# Shaping a nanobody to a nuclease domain-containing protein from Dyella

An arginine projects from a helix of the target, a nuclease domain-containing protein from Dyella, between an aromatic patch and a second arginine. This helix and the nearby loops form the site for a 115-residue nanobody. All structures and outcomes here are computational predictions, and none comes from an assay.

Target sequence: MKRSTPIARTAMKRSSRPKMTPARKAAAGEDCTLNVAGVCNYNAETVILAHFRWLGDCGGSMKPTDLQAAYGCSECNRWTDSPTPAERNATYESDRNFYALRAMVRTQLRMVAKGIIQVKGVAA

Starting nanobody: QVQLQESGGGLVQPGGSLRLSCAASGSISSFFEVGWYRQPPGKQREWVATIKRSGKIAYADSVKGRFAISRDNAKNTVYLQMNDLKPEDTAVYYCNANDILTESWGQGTQVTVSS

Backbone model:
């Protein structure tokens, strides 16, 4: 009879190297899905899986998942995270929500098409 | 996917005007954003103007006061009125439409501003 040892829960004392999930790795070569008017640089080389911090759990200890994220170029990602004072106008919050919603839809459909996400009962 | 086709480009003297048209193969009113971009010779594509489904309009600083974007939903057409044209406005102009799922581009129309 084999007794399993509990998996040790090691504190993550690793360097600042980010965790590279399949969704994050797949950002290489993607076109930006945010396409923020006047901001997007249309440079696929800068595209990452940009996480939308304001869409994470409001509990203060929860971060957005790879599903509260989108493939965004460096300028669109900066705009959603650290807008300039001029960019932070009266409609910035509603514009950011609109672009994030659009980008998440586009990104998740690409993830389904690539096989990164598999959702039963959903046409791809 | 909606197809976009630009027209109205050409050769014009500095200070002149042109009106670009972008005809869509489907309903333009379903797009969240429609707009114009340009690619000057030897440079990267740059944003010019956008009109959102809400009617909100924005322009690049370099064209404010000289260019006007508009749309005619009945004709499924977006326009760019370009006034007081300058040599630096020389570029291929592209129409762009963004809906919830996809981004569509036209083939481009050449605008040349030269004496």
């Amino acid at each position: 009879m084999k007794r399993s040892t509990p998996i040790a829960r090691t504190a993550m004392k690793r360097s600042s190297r980010p965790k590279m999930t399949p969704a994050r790795k797949a950002a290489a070569g993607e076109d930006c899905t945010l396409n923020v008017a006047g901001v997007c640089n249309y440079n696929a080389e800068t595209v990452i899986l940009a996480h939308f911090r304001w869409l994470g759990d409001c509990g203060g200890s929860m971060k957005p998942t790879d599903l509260q994220a989108a493939y965004g170029c460096s300028e669109c990602n900066r705009w959603t995270d650290s807008p300039t004072p001029a960019e932070r106008n009266a409609t910035y919050e509603s514009d950011r929500n609109f672009y994030a919603l659009r980008a998440m839809v586009r990104t998740q459909l690409r993830m389904v098409a690539k096989g990164i996400i598999q959702v039963k009962g959903v046409a791809a | 996917q909606v197809q976009l086709q630009e027209s109205g480009g050409g050769l014009v003297q500095p200070g002149g005007s042109l009106r670009l048209s972008c005809a869509a193969s489907g309903s333009i009113s379903s797009f969240f954003e429609v707009g114009w971009y340009r690619q000057p010779p030897g440079k990267q594509r740059e944003w010019v103007a956008t009109i959102k489904r809400s009617g909100k309009i924005a322009y690049a600083d370099s064209v404010k006061g000289r260019f006007a974007i508009s749309r005619d939903n009945a004709k499924n057409t977006v326009y760019l009125q370009m006034n007081d044209l300058k040599p630096e406005d020389t570029a291929v102009y592209y129409c762009n439409a963004n809906d919830i799922l996809t981004e569509s581009w036209g083939q481009g129309t050449q605008v040349t501003v030269s004496s």

Numbering is sequential along each chain and follows no antibody scheme. Mutations always belong to the binder, and each variant is made from, and compared with, the best design so far. Initially, binder Glu33 pairs with target Arg102, CDR2 meets target Asp95, and the CDR3 backbone hydrogen-bonds to target Arg106.

## 1. Thr50Lys and Asp99Thr

For binding to the target, Thr50Lys with Asp99Thr is predicted to be very harmful. In CDR2, Thr50 rests against target Ala37, while in CDR3 the backbone of Asp99 bonds to target Arg106. The variant has no reliable pose, so its contacts are unknown. A long, charged lysine may fit poorly beside the alanine, but neither mutation is isolated.

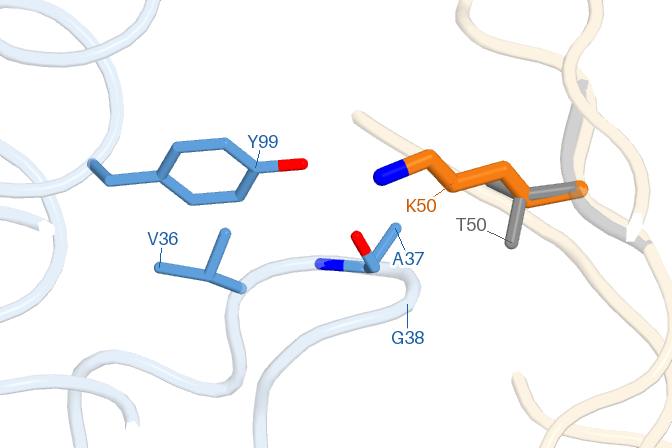
Thr50Lys laid onto the earlier pose near target Ala37 and Tyr99, with the old side chain gray, the new one orange and target residues blue. Only one of the repeated predictions is pictured each time, with dashes for its possible hydrogen bonds; the description keeps to bonds found in a majority of the models.

## 2. Phe31Ile and Ala58Val

Per the model, Phe31Ile with Ala58Val probably boosts affinity. Neither position, in CDR1 and CDR2 respectively, touches the target consistently before or after. Binder Asn98 gains hydrogen bonds to target Asn35 and Arg102, suggesting an indirect effect that cannot be assigned to either mutation. Both are carried forward.

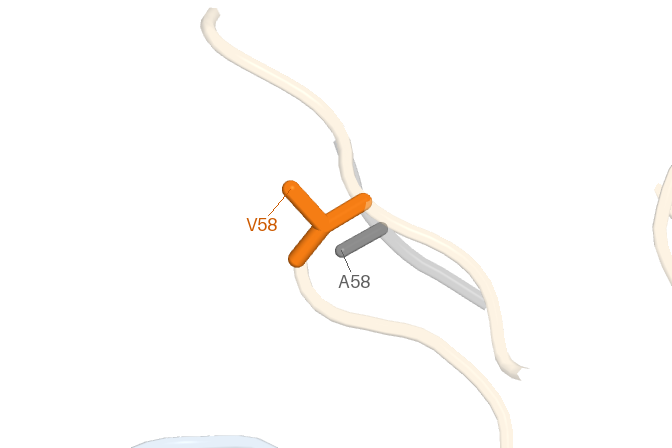
Ala58Val, with no target residue close enough to be drawn.

## 3. Asn98Tyr

Given Asn98Tyr, the model expects diminished binding. This CDR3 asparagine bonds to target Asn35, Arg102 and Arg106. Tyrosine lies against target Asn35, Tyr99 and Arg102 and bonds to Arg102 and the Leu34 backbone. However, binder Asp99 and Ile100 lose their backbone bonds to target Arg106, so the ring may gain its contacts by displacing its own loop.

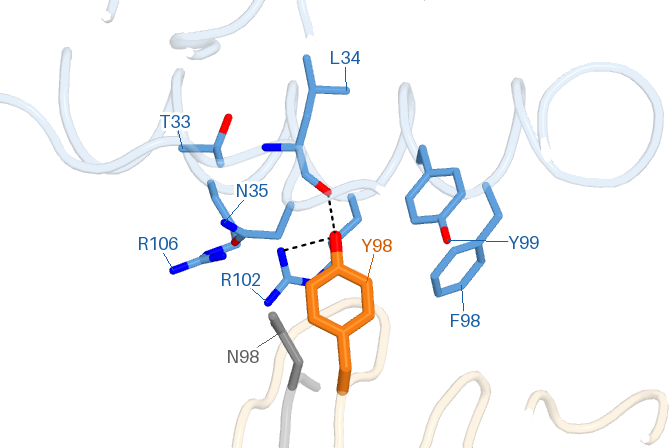
Asn98Tyr among target Leu34, Asn35, Tyr99, Arg102 and Arg106.

## 4. Glu33Phe

Under Glu33Phe, the predicted interface becomes much weaker. This CDR1 glutamate touches and hydrogen-bonds to target Tyr99, besides its salt bridge with target Arg102. The variant cannot be placed with confidence. Phenylalanine can make neither polar interaction, and its rigid ring is probably too bulky here.

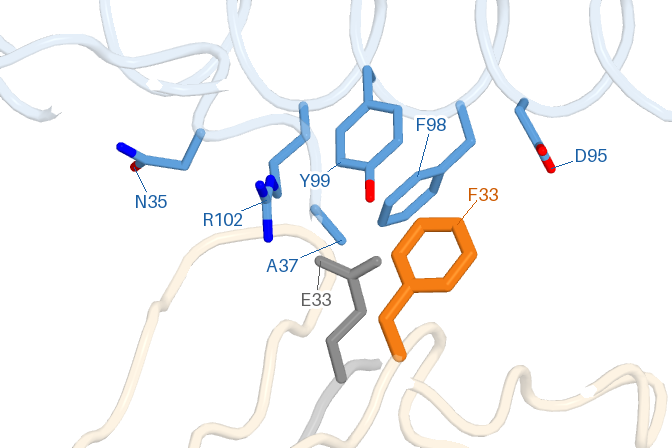
Glu33Phe beside target Tyr99 and Arg102.

## 5. Glu33Gln and Leu101Val

After Glu33Gln and Leu101Val, the binder is expected to bind far more loosely. Glutamine preserves the contacts with target Tyr99 but not the salt bridge. In CDR3, Leu101 only grazes the target helix, whereas valine makes a backbone bond to target Arg106. Binder Glu103 also loses its bond to target Tyr42. The missing charge may contribute, but the two mutations cannot be separated.

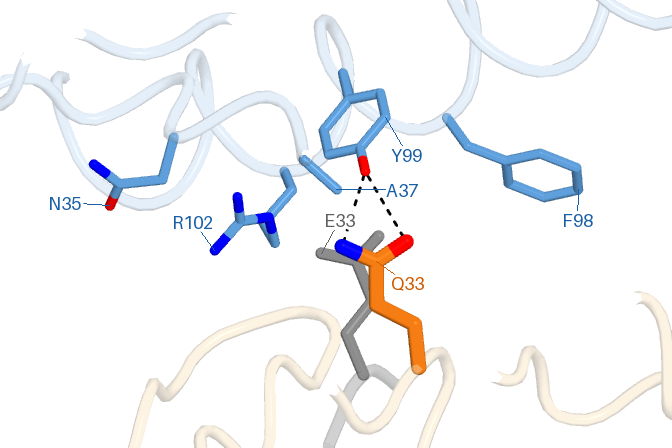
Glu33Gln beside target Tyr99 and Arg102.

## 6. Thr50Leu

For binding, Thr50Leu is predicted to be harmful. Leucine meets target Ala37 just as threonine does, while binder Lys56 loses its hydrogen bond to target Thr91. The larger side chain finds no new partner and may nudge CDR2 out of place.

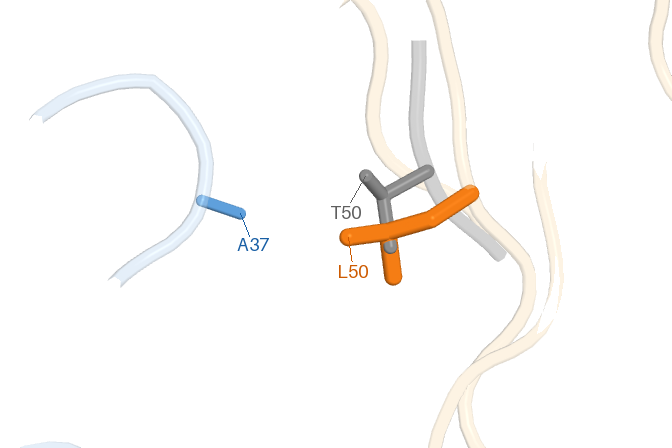
Thr50Leu against target Ala37.

## 7. Asn98Asp

Per the model, Asn98Asp probably raises affinity, and it is retained. Aspartate gives up the bond to target Asn35 but forms salt bridges with both Arg102 and Arg106, plausibly because a short acid suits this positive patch.

The pose also shifts. Binder Phe32, already against target Phe98, now reaches Asp95, Tyr99 and Arg102 as well. The losses are the salt bridge from binder Lys52 to target Asp95 and the bonds from binder Lys56 and Glu103 to target Thr91 and Tyr42, respectively.

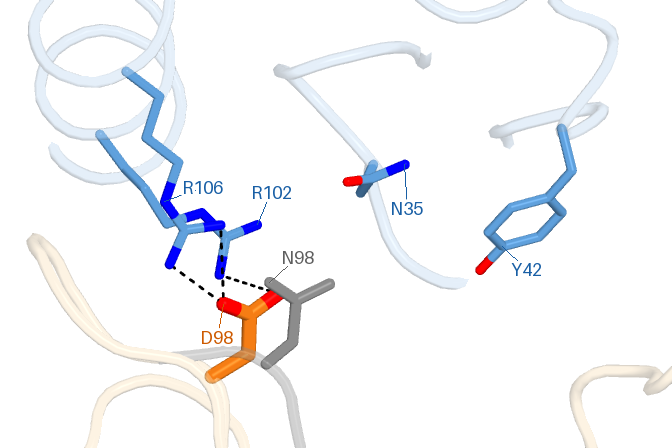
Asn98Asp with target Asn35, Arg102 and Arg106.

## 8. Phe32Asn

Given Phe32Asn, the model expects reduced binding. The CDR1 ring spans target Asp95, Phe98, Tyr99 and Arg102, whereas asparagine reaches only Phe98. Binder Lys52 regains its salt bridge but leaves target Ala90, Thr91 and Tyr99. A small amide apparently cannot cover this broad face of the helix.

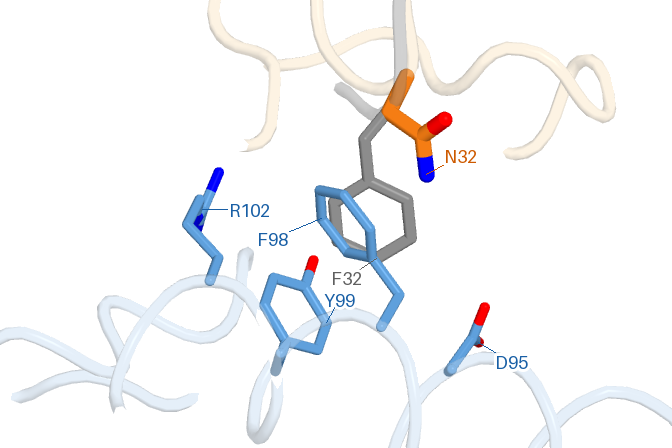
Phe32Asn facing target Asp95, Phe98, Tyr99 and Arg102.

## 9. Lys52Asn and Ser54Asp

Under Lys52Asn and Ser54Asp, the modelled interface weakens. In CDR2, Lys52 bonds to target Thr91 and the Ala90 backbone and leans on Tyr99, while Ser54 touches target Tyr92 and bonds to Asp95. Neither replacement keeps a stable contact. Asparagine may be too short, and aspartate may be repelled by target Asp95, but their shares are unresolved.

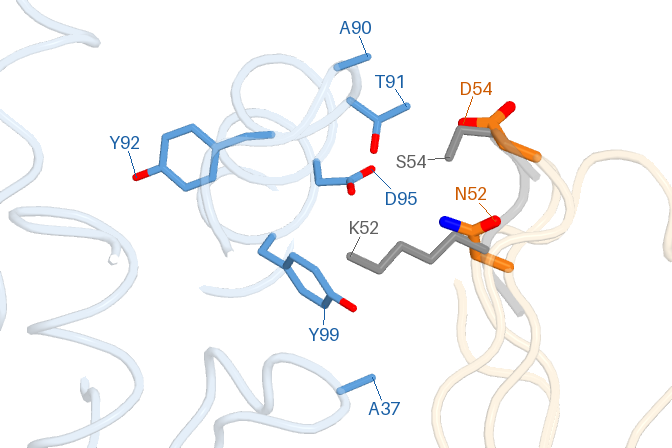
Lys52Asn and Ser54Asp near target Ala90, Thr91, Tyr92, Asp95 and Tyr99.

## 10. Lys52Phe

After Lys52Phe, the binder is predicted to bind more tightly, and the mutation is kept. The lysine's hydrogen bonds give way to a ring lying against target Thr91, Asp95 and Tyr99. Binder Lys56, Val58 and Ile100 gain contacts with target Thr91, Ala90 and Arg102, respectively. This recess seems to reward surface coverage more than a flexible charge.

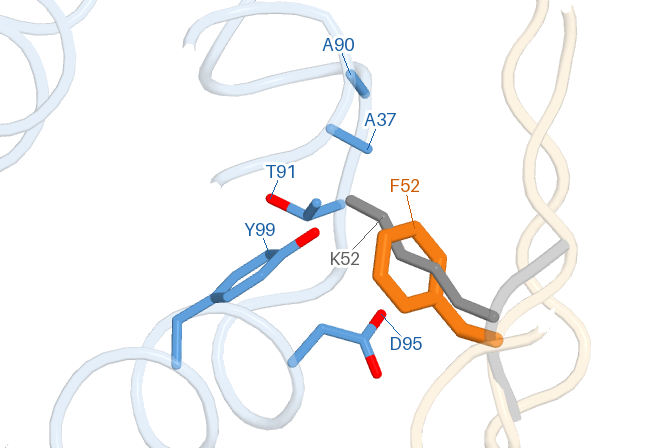
Lys52Phe against target Thr91, Asp95 and Tyr99.

## 11. Phe32Gln

For binding, Phe32Gln is expected to be detrimental. Although longer than asparagine, glutamine likewise retains only target Phe98 among the ring's partners. Binder Asp98 loses its backbone bond to target Arg102, and binder Ile100 trades that arginine for target Val105. Length alone does not appear to replace a flat, nonpolar surface.

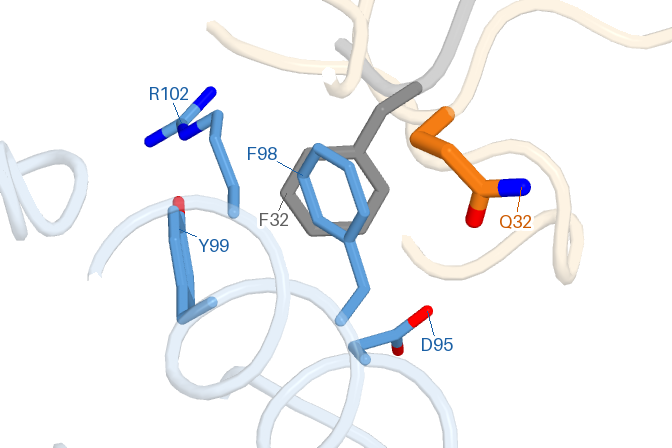
Phe32Gln facing target Asp95, Phe98, Tyr99 and Arg102.

## 12. Val58Asn and Asp99Tyr

Per the model, Val58Asn with Asp99Tyr probably lowers affinity. Position 58 still touches target Ala90, and position 99 keeps its backbone bond to target Arg106. The losses lie elsewhere, including binder Thr50 against target Ala37 and the backbone bond from binder Asp98 to target Arg102. Either mutation could be unsettling its neighbors.

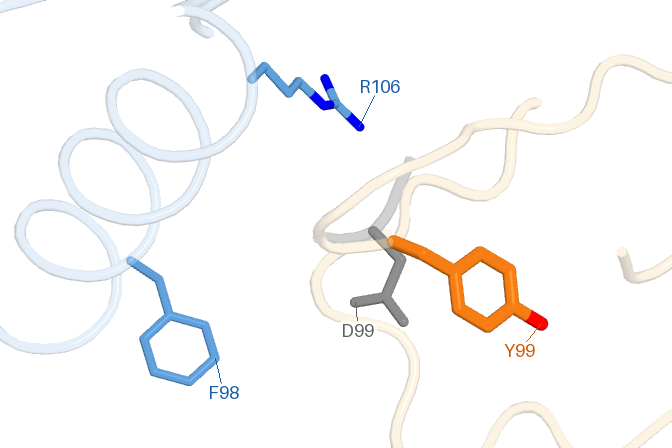
Asp99Tyr near target Phe98 and Arg106.

## 13. Glu33Leu and Asp98Ser

Given Glu33Leu and Asp98Ser, the model expects essentially unaltered binding, and neither is adopted. Both acids lose their salt bridges, although leucine still touches target Tyr99 and serine hydrogen-bonds to target Arg102. Binder Glu103 now pairs with target Arg106, and binder Ile100 reaches target Val105, which may compensate. The original salt bridges are therefore not indispensable in this combination.

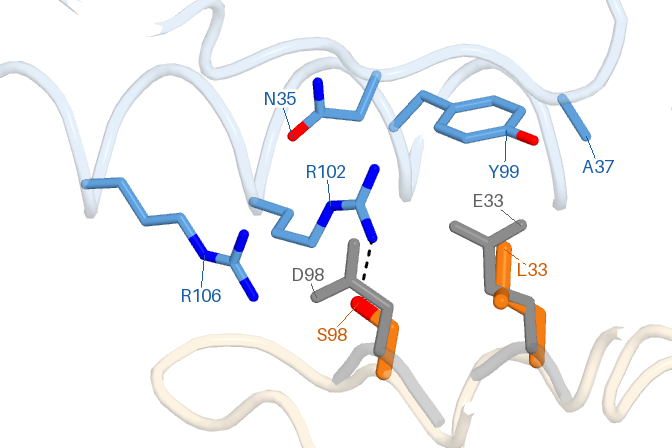
Glu33Leu and Asp98Ser near target Tyr99, Arg102 and Arg106.

## 14. Val58Ile

Under Val58Ile, the predicted interface becomes neither stronger nor weaker. Both branched side chains touch target Ala90, and the extra carbon finds no further partner. Valine stays.

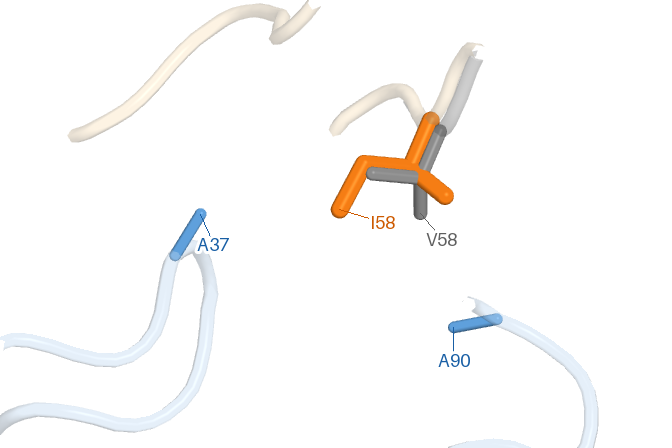
Val58Ile near target Ala37 and Ala90.

## 15. Asp98Phe and Leu101Gly

After Asp98Phe and Leu101Gly, the binder is expected to bind much more loosely. Asp98 engages both target arginines and binder Leu101 brushes the helix, but the variant yields no trustworthy pose. A ring at position 98 may crowd the site, as tyrosine seemed to, and glycine may loosen CDR3. Neither explanation is tested alone.

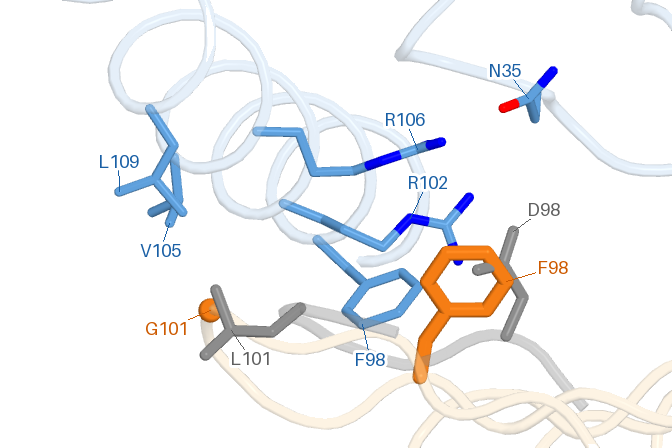
Asp98Phe and Leu101Gly near target Arg102, Val105, Arg106 and Leu109.

## 16. Ser54Ile and Asp98Asn

For binding, Ser54Ile with Asp98Asn is predicted to be severely harmful. Isoleucine loses the serine's contacts with target Tyr92 and Asp95, and asparagine replaces the salt bridges with hydrogen bonds to target Asn35, Arg102 and Arg106. The pose shifts, restoring contacts with target Tyr42 while binder Phe32 leaves target Asp95, Tyr99 and Arg102. This largely reverses the changes seen with Asn98Asp, although isoleucine may add its own cost.

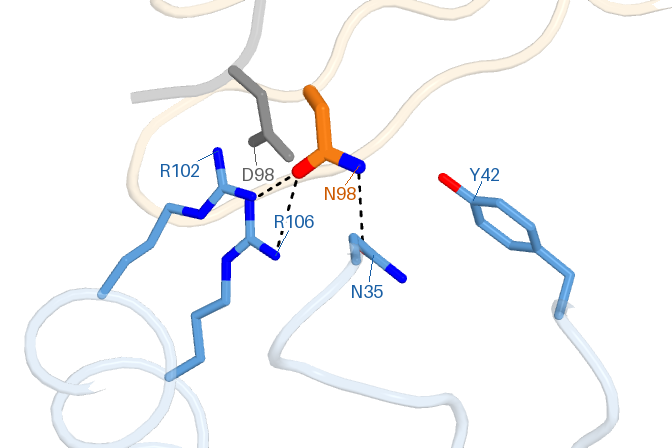
Asp98Asn with target Asn35, Tyr42, Arg102 and Arg106.

## 17. Phe32Asn

Per the model, Phe32Asn, now alongside Phe52, probably reduces affinity. Asparagine again touches only target Phe98, and binder Asp98 loses its backbone bond to target Arg102. The ring at position 52 does not seem to make the one at position 32 redundant.

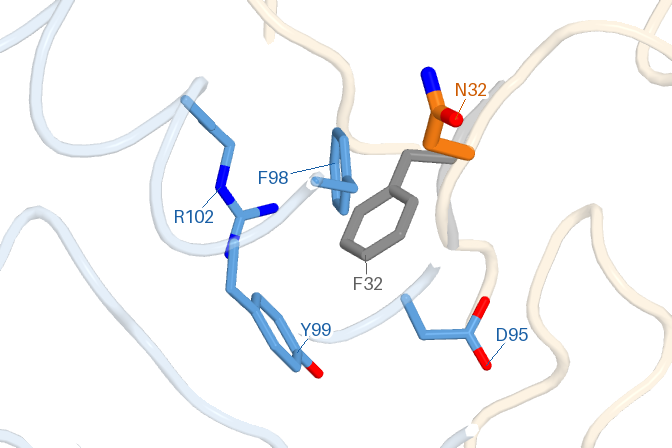
Phe32Asn facing target Asp95, Phe98, Tyr99 and Arg102.

## 18. Phe32Tyr

Given Phe32Tyr, the model expects diminished binding. Tyrosine hydrogen-bonds to target Asp95 and still touches Phe98, but leaves Tyr99 and Arg102. Binder Phe52 also parts from target Thr91 and Tyr99. Accommodating the hydroxyl may pull both rings from their favored positions.

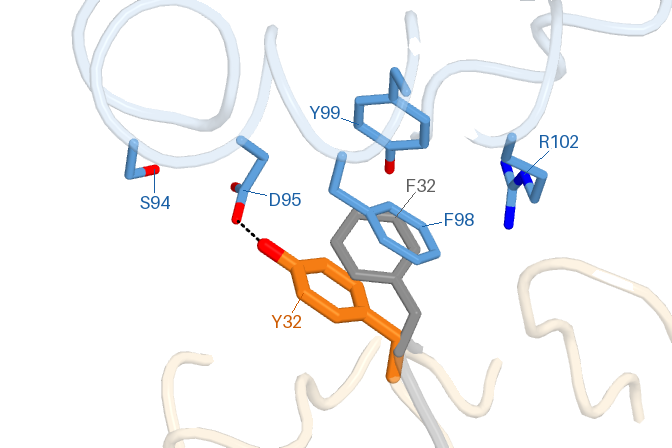
Phe32Tyr near target Asp95, Phe98, Tyr99 and Arg102.

## 19. Phe52Tyr

Under Phe52Tyr, the modelled interface is about as strong as before, so phenylalanine stays. Tyrosine preserves the contacts with target Thr91, Asp95 and Tyr99 and adds a hydrogen bond to Tyr99. That bond may only repay the cost of taking the hydroxyl out of water.

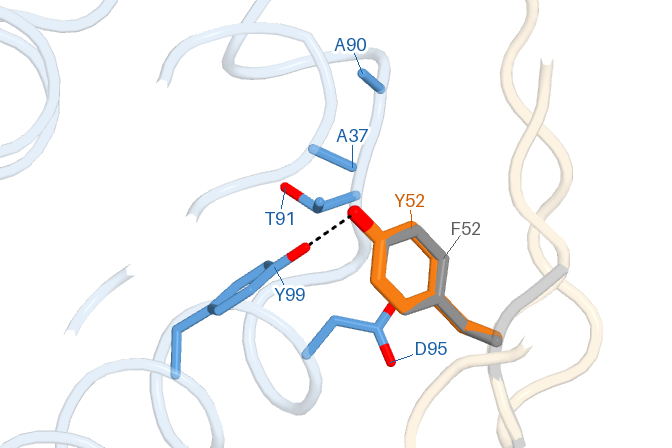
Phe52Tyr against target Thr91, Asp95 and Tyr99.

## What the predictions favor

The best design overall is variant 10, which carries Phe31Ile, Lys52Phe, Ala58Val and Asn98Asp. Its interface is modelled with confidence, and it is predicted to bind far better than the starting nanobody.

Final sequence: QVQLQESGGGLVQPGGSLRLSCAASGSISSIFEVGWYRQPPGKQREWVATIFRSGKIVYADSVKGRFAISRDNAKNTVYLQMNDLKPEDTAVYYCNADDILTESWGQGTQVTVSS

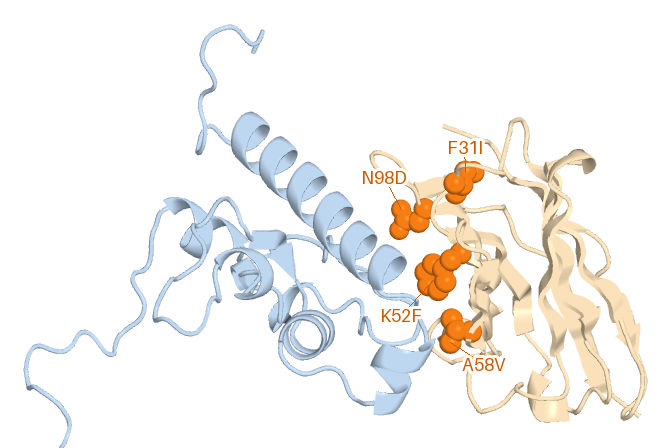
The final complex, with the target pale blue, the binder pale orange and the side chains that differ from the start as orange spheres.

The predictions favor two binder rings around target Tyr99. Position 32 prefers phenylalanine over either amide or tyrosine, while position 52 accepts phenylalanine or tyrosine. A short acid at binder position 98 suits target Arg102 and Arg106, supported by Glu33 and by backbone bonds from binder positions 99 and 100. Leucine at 33 with serine at 98 is a comparable alternative.

Along CDR2, the favored residues are threonine at 50 against target Ala37 and valine or isoleucine at 58 against target Ala90. Serine at 54 bonds to target Asp95, though it is never varied alone. The predictions argue against rings at binder positions 33 and 98, extra bulk at 50, and new contacts that pull the binder away from target Tyr99 or the two arginines.